The starting design was a nanobody whose CDR1 and CDR2 loops lay across the largely hydrophobic strands of its target, a dinitrogenase iron-molybdenum cofactor biosynthesis domain-containing protein from Ignavibacteriota.

The target sequence: MKIAICSLSECKYSIIANSISETKYILIYDFIENKVIEKITNNFLNSPSSEIFCAQLLISKGISAVVCQNFEDNAKKLFDAANIQVIEDIQNMMV

The starting nanobody: QVQLQESGGGLVQPGGSLRLSCAASGTERPVLYMGWYRQAPGKERELVASILLSIIITYAESVEGRFTISRDNVKNTLYLQMNSLKPEDTAMYYCRDLNTGSWGQGTQVTVSS

Structure prediction before any mutation:
């Protein structure tokens, strides 16, 4: 079971990016093996259509869920149509 | 629709320990983002701990160092190990699916002096 994580860092203990268009990396995490199995550099960073292009790329990777702080409505629709769970509004560090 | 069932609550003396469990069922997919909340008498329900996958963990300041959240990805089960329990920890403890907002029914934890 593969999970895509929008991350500002290359490791699984990461700060979740604000959006797909602002994420430096997308980490492919294996939920059963509990490890990152692929690291994707975002080649669409700050592009006007980057969220949709990245959504289509991630759908082609056969992921089961995607994690980011926020998603555009059109990206959520693409993920939903592909049966990909969207996980957003991640609780940050508690003081 | 996910169903959450808490267990492991009870009566314990101060300084004691309890381990809570939350079994998630009614879905074909594991619940990926889960948390423990508690509600003491006369107070609002508050976040105790949360876990995303098995990698992003958050604790309330009042329980940090005493409580440990964990999960079994295969069993789709969430745990809360509660050590060094204090009377202030007395509350109904709830499991929550943080992605859907669904709640369990709760399990009572009572720490009596």
């Amino acid at each position: 079971m593969k999970i895509a994580i929008c991350s500002l860092s290359e490791c699984k203990y990461s700060i979740i990016a604000n959006s797909i268009s602002e994420t430096k990396y997308i980490l492919i995490y294996d939920f059963i093996e509990n490890k990152v199995i692929e690291k994707i550099t975002n080649n669409f960073l700050n592009s006007p259509s980057s969220e949709i292009f990245c959504a289509q790329l991630l759908i082609s990777k056969g992921i089961s869920a995607v994690v980011c702080q926020n998603f555009e409505d059109n990206a959520k629709k693409l993920f939903d149509a592909a049966n990909i769970q969207v996980i957003e509004d991640i609780q940050n560090m508690m003081v | 629709q996910v169903q959450l069932q808490e267990s492991g609550g009870g009566l314990v003396q101060p300084g004691g320990s309890l381990r809570l469990s939350c079994a998630a069922s009614g879905t074909e997919r594991p619940v990926l983002y889960m948390g423990w909340y508690r509600q003491a008498p006369g107070k609002e329900r508050e976040l105790v701990a949360s876990i995303l996958l098995s990698i992003i963990i958050t604790y309330a300041e009042s329980v940090e160092g005493r409580f440990t959240i964990s999960r079994d990805n295969v069993k789709n089960t969430l745990y809360l190990q509660m050590n060094s329990l204090k009377p202030e920890d007395t509350a109904m403890y709830y499991c929550r699916d943080l992605n859907t907002g669904s709640w369990g029914q709760g399990t009572q934890v009572t720490v009596s002096s």

Numbered sequentially rather than by an antibody scheme, the binder's Pro30, Leu32 and Leu53 gathered around target Phe31, while its Tyr33 and Leu52 covered target Ile87 and Ile90. Every structure and every shift in binding here was computed, and none was measured.

The first mutant, Arg29Ala/Tyr33Val/Leu52Ser, was expected to hurt binding badly. Binder Arg29 and Tyr33 had hydrogen-bonded to the backbones of target Asn83 and Gln91, respectively. No reliable pose emerged, but the shorter side chains probably gave up those bonds and uncovered the target's two isoleucines.

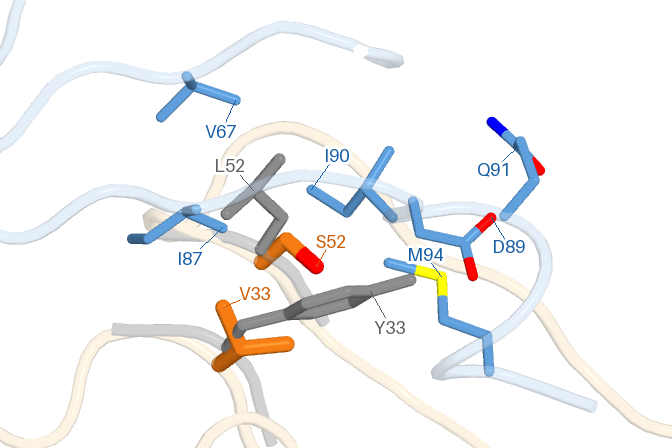
Tyr33Val and Leu52Ser near target Ile87, Ile90 and Gln91, with old side chains gray, new ones orange and target residues blue. Throughout, dashed lines are the polar contacts of just the one model drawn; the text goes by what most predictions agree on, which may be fewer bonds.

Leu52Val/Ser54Gly was expected to hurt. Valine kept target Ile90 but traded Ile87 for Val67, and glycine lost the serine's faint touch on target Tyr29 and Asn34. Poorer packing or a floppier loop could have been responsible.

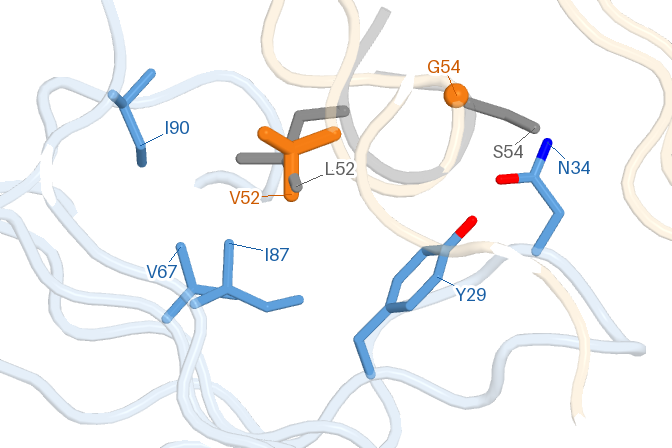
Leu52Val and Ser54Gly with target Tyr29, Val67, Ile87 and Ile90.

Pro30Leu/Leu32Val left predicted binding about level. Binder Leu30 added target Ile3 and a backbone hydrogen bond to target Gln85, whereas the valine held only target Phe31, releasing Met1 and Ile87. The binder shifted, gains and losses seemingly cancelled, and the parent sequence stayed.

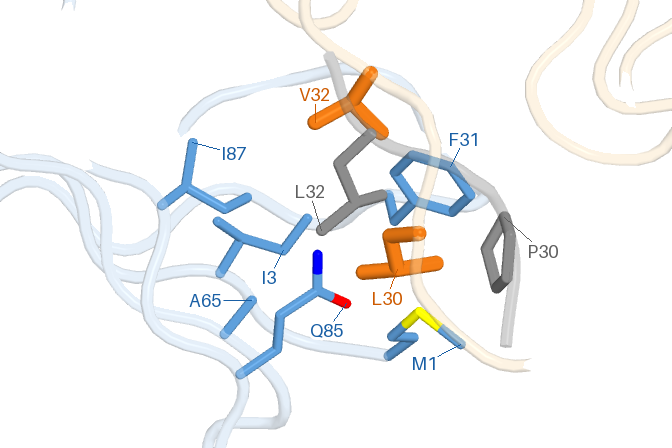
Pro30Leu and Leu32Val among target Met1, Ile3, Phe31 and Gln85.

With Leu32Lys/Leu53Phe, the changes were expected to hurt severely. Both leucines had occupied greasy surface, binder Leu53 meeting target Ile3, Ile5, Tyr29 and Phe31. The mutant could not be placed with confidence, perhaps because it buried a charge or crowded that patch.

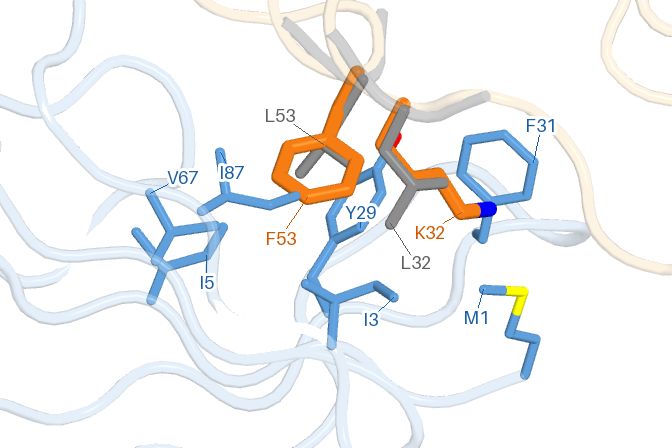
Leu32Lys and Leu53Phe overlaid on the parent pose, near target Ile3, Tyr29 and Phe31.

Leu32Tyr/Ile56Lys/Thr58Asn was expected to help, and became the parent sequence. Tyrosine kept the leucine's partners and extended to target Ile3, Ala65 and Gln85. Position 56 exchanged packing against target Ile16 for a salt bridge with target Asp89, while position 58 let go of target Met94. The broad ring and the charge pair were both plausible contributors, though neither was tested alone.

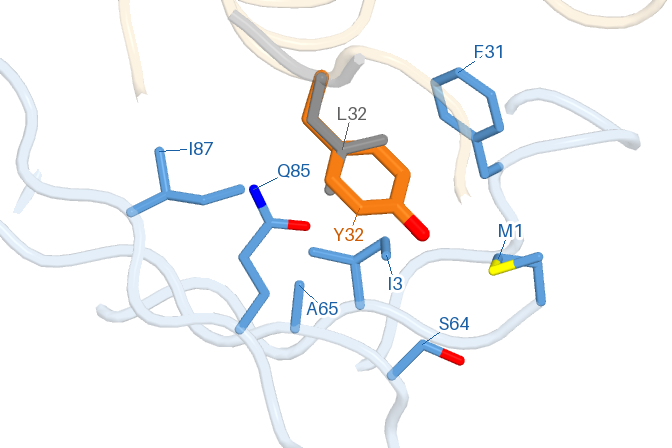
Leu32Tyr amid target Met1, Ile3, Phe31, Ala65, Gln85 and Ile87.

On that new parent, Ile55Thr/Lys56Arg/Asn99Thr was expected to hurt. As the binder moved, its Thr55 lost target Ile5, its Arg56 left target Asp89 for Ile90, Asn92 and Met93, and its Thr99 touched target Gln85 without the former hydrogen bonds. New bonds to the target backbone apparently did not compensate.

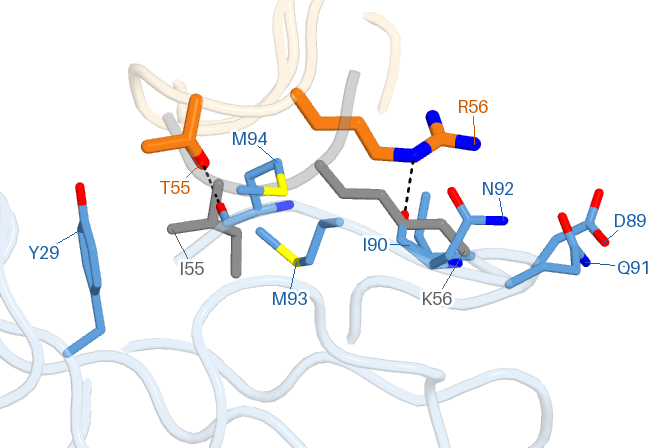
Lys56Arg and Ile55Thr beside target Tyr29, Asp89, Asn92 and Met94.

Tyr32Pro/Leu53Arg/Leu98Arg was expected to hurt greatly, and gave no dependable complex. Proline removed the ring lying against target Phe31, and the arginines put charge where leucines had met target Ile3 and Met93, a likely mismatch with such oily neighbours.

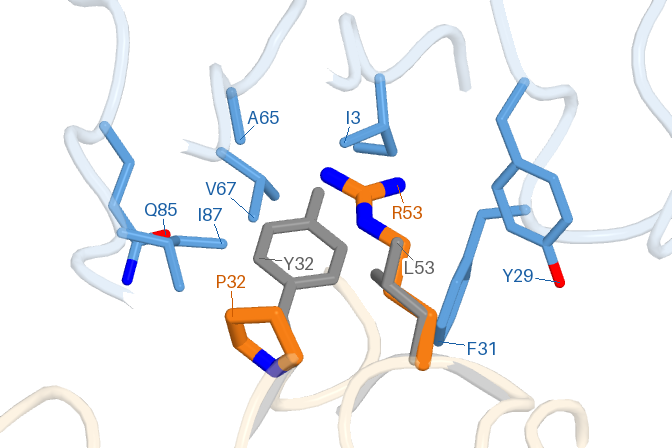
Tyr32Pro and Leu53Arg superimposed on the parent pose, by target Ile3, Tyr29 and Phe31.

The pair Ser50Glu/Lys56Leu was expected to do considerable harm. Binder Ser50 had only grazed target Met93, but the lysine had paired with target Asp89. Removing a positive charge and adding a negative one may have repelled that aspartate, although the new pose was too uncertain to tell.

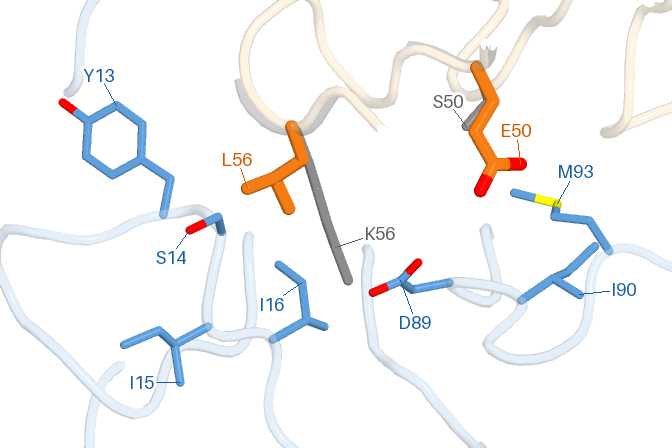
Lys56Leu and Ser50Glu laid over the parent pose, with target Asp89, Ile90 and Met93.

Tyr33Ile/Leu98Trp was expected to hurt a great deal. The tyrosine had spanned target Ile87, Asp89, Ile90 and Met93, combining packing with hydrogen bonds. No convincing pose remained; isoleucine presumably could not do both jobs, and tryptophan may have crowded target Met93.

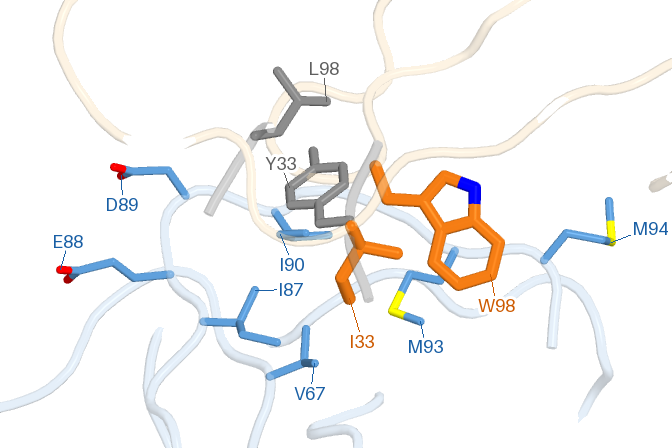
Tyr33Ile and Leu98Trp near target Ile87, Asp89, Ile90 and Met93.

Next came Pro30Met/Tyr32Trp/Leu53Trp, expected to hurt sharply. All three positions had already touched target Phe31, so enlarging them together probably overfilled the space around it. The binder found no well-defined placement.

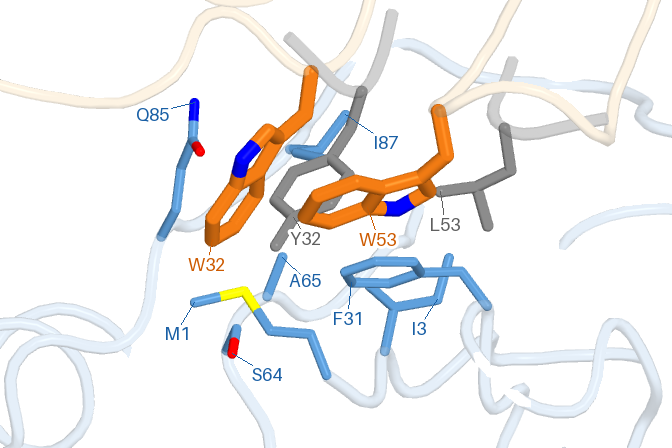
Tyr32Trp and Leu53Trp around target Met1, Ile3 and Phe31.

For Pro30Asp/Leu53Phe/Asn99Ser, the expected harm was large, and the pose unresolved. Aspartate brought charge to a position that had rested on target Met1 and Phe31, and phenylalanine added bulk nearby. Serine may also have fallen short of the asparagine's partners, target Gln85 and Val86.

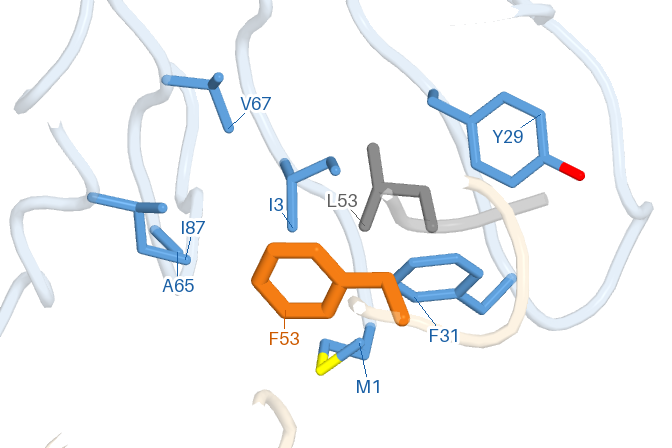
Leu53Phe with target Ile3, Tyr29, Phe31 and Val67.

Tyr32Val/Tyr33Phe was expected to hurt. Of the tyrosine's wide footprint, binder Val32 retained only target Ile87. Binder Phe33 still lay against target Ile90 and Met93, but without a hydroxyl, and the hydrogen bonds to target Asp89 and Ile90 disappeared. Either loss might have mattered.

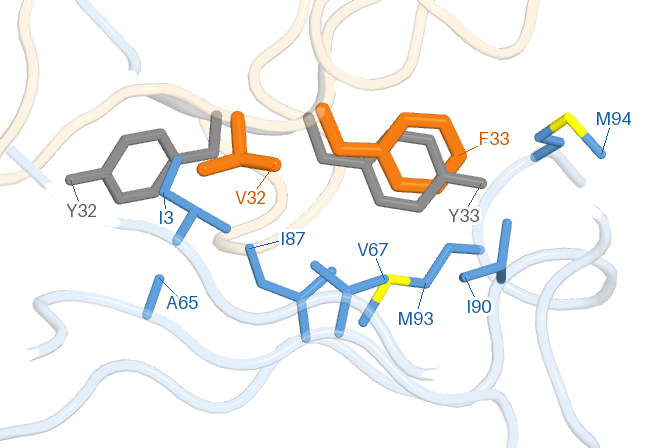
Tyr33Phe and Tyr32Val beside target Ile87, Ile90, Met93 and Met94.

Together, Ser50Phe/Asn99Asp were expected to hurt heavily. The phenylalanine found no lasting partner, while aspartate kept a hydrogen bond to target Gln85 and lost the one to the backbone of target Val86. These modest differences did not explain so large an effect.

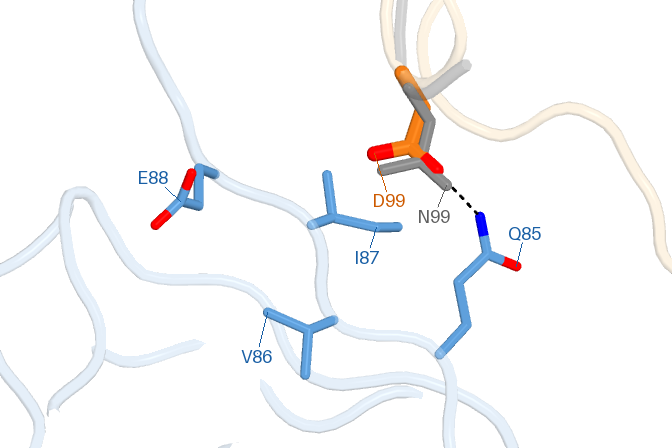
Asn99Asp alongside target Gln85, Val86, Ile87 and Glu88.

Pro30Ser/Ile55Pro/Asn99Phe was expected to hurt badly, leaving no trustworthy pose. The binder's Pro30 had touched target Met1 and Phe31, and its Ile55 target Ile5 and Tyr29. Removing one proline and introducing another may have reshaped both loops, while phenylalanine added bulk near target Gln85.

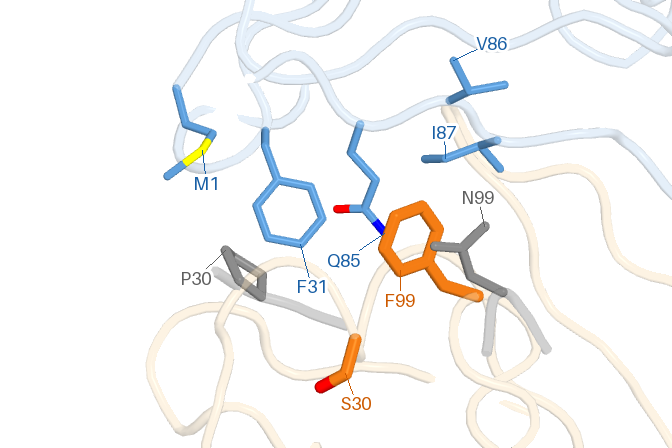
Asn99Phe and Pro30Ser placed on the parent pose, near target Met1, Phe31 and Gln85.

The mutant Tyr33Arg/Leu52Met/Ile55Ala was expected to hurt severely, and its position on the target was uncertain. Arginine might have suited target Asp89, which binder Tyr33 and Leu52 had both touched, but it was probably a poor substitute for a ring lying over target Ile87, Ile90 and Met93. Alanine, meanwhile, removed most of the side chain that had reached target Ile5 and Tyr29.

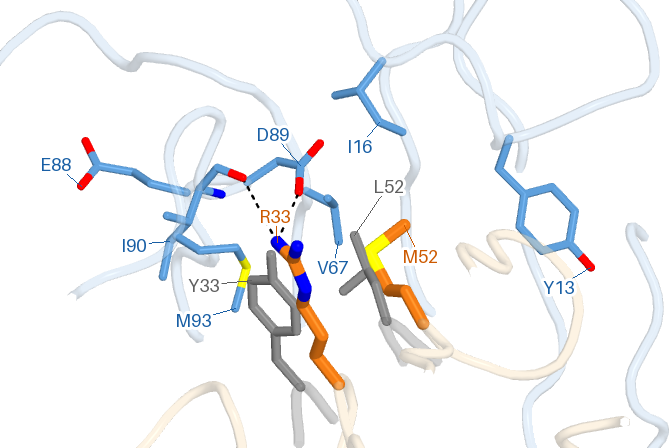
Tyr33Arg and Leu52Met near target Asp89, Ile90 and Met93.

Met34Pro/Asn99Ala was expected to help, and both changes entered the parent sequence. Position 34 had no stable target contact before or after, and alanine simply rested against target Gln85, giving up the asparagine's hydrogen bonds. The binder resettled: its Tyr32 gained a hydrogen bond to target Ser64 and its Arg29 reached target Gln85, while its Tyr33 lost the bond to target Asp89. The benefit may have come indirectly through loop shape, but the contacts left that open.

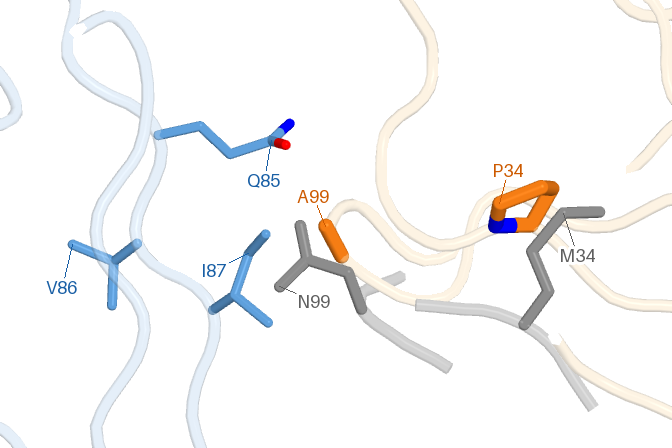
Asn99Ala and Met34Pro with target Gln85, Val86 and Ile87.

Against this parent, Tyr32Phe/Tyr33Thr was expected to hurt greatly. Phenylalanine lacked the hydroxyl with which binder Tyr32 had bonded to target Ser64, and threonine was probably too short to cover target Ile87 and Ile90 as binder Tyr33 had. No firm pose was available to check either idea.

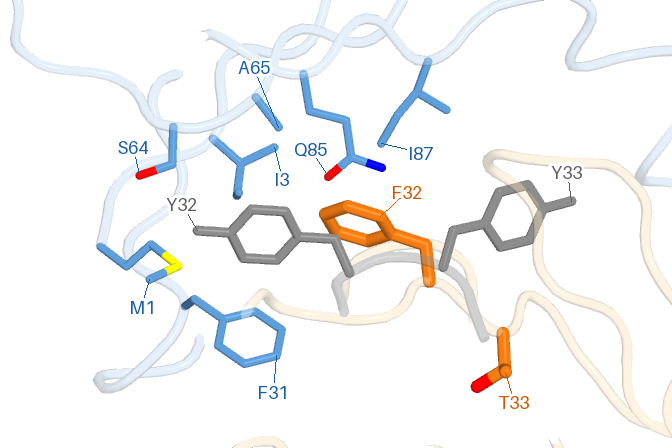
Tyr32Phe and Tyr33Thr by target Phe31, Ser64 and Ile87.

From Tyr32Asp/Ser54Arg, too, the expected harm was large, and no clear complex emerged. Aspartate put a small, charged group where the ring had lain against target Ile3, Phe31 and Ala65, surroundings that would offer a charge little in return for shedding its water. Arginine may also have been too long for a site where serine had just brushed target Tyr29 and Asn34.

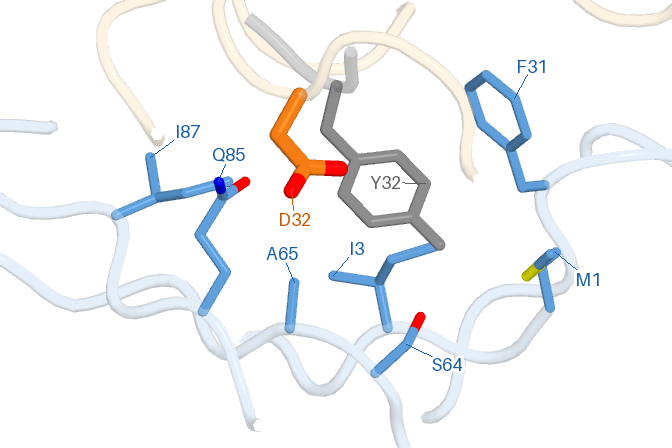
Tyr32Asp overlaid on the parent pose, among target Ile3, Phe31, Ser64 and Ala65.

Arg29Ala/Tyr32Phe/Leu53Phe was expected to hurt sharply. Alanine gave up the arginine's hydrogen bonds to target Asn83 and its packing against target Ser64 and Gln85. Both phenylalanines spread over more hydrophobic surface, including target Ile87, but position 32 lost its bond to target Ser64. In the shifted pose, binder Lys56 recovered its salt bridge with target Asp89, while binder Tyr33 and Leu52 came off target Ile90. The added contacts apparently could not replace the lost ones.

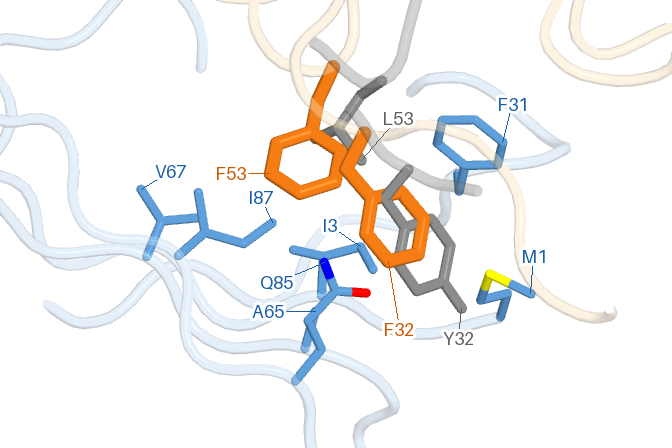
Tyr32Phe and Leu53Phe amid target Ile3, Phe31, Val67 and Ile87.

The best design overall carried Leu32Tyr/Met34Pro/Ile56Lys/Thr58Asn/Asn99Ala. It was predicted to bind far better than the starting nanobody, with moderate confidence in the modelled interface.

Its sequence: QVQLQESGGGLVQPGGSLRLSCAASGTERPVYYPGWYRQAPGKERELVASILLSIKINYAESVEGRFTISRDNVKNTLYLQMNSLKPEDTAMYYCRDLATGSWGQGTQVTVSS

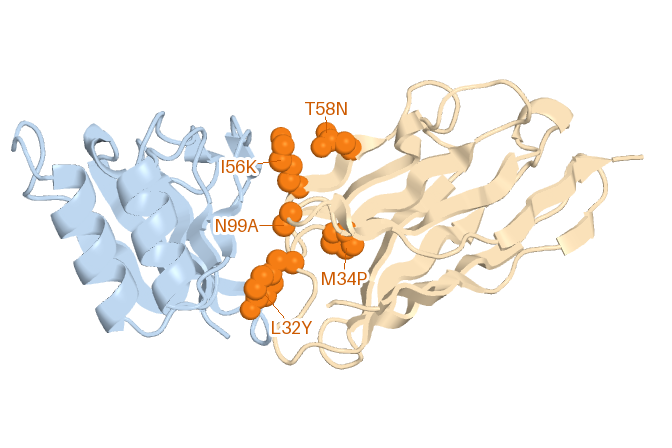
The whole final complex, with the target pale blue, the binder pale orange and the side chains that differ from the start as orange spheres.

For this target, the predictions favored hydrophobic cover over the strands, with hydrogen bonds around the rim. Around target Phe31, that meant a nonpolar residue at binder position 30, leucine at 53, and at 32 a tyrosine able both to pack and to bond with target Ser64. They favored binder Tyr33 and Leu52 over target Ile87 and Ile90, and binder Ile55 against target Tyr29. At the edges they favored long polar side chains: binder Arg29 reaching target Asn83, and binder Lys56, which paired with target Asp89 in one pose and bonded to target Asn92 in the final one. Proline at binder position 34 and alanine at 99 were favored as a pair.

The predictions went against mutants that put charge at binder positions 30, 32 or 53, placed a large ring at 53, replaced Tyr33, or enlarged Ser50. Because the changes always came in groups, each of these preferences remained an inference from combinations.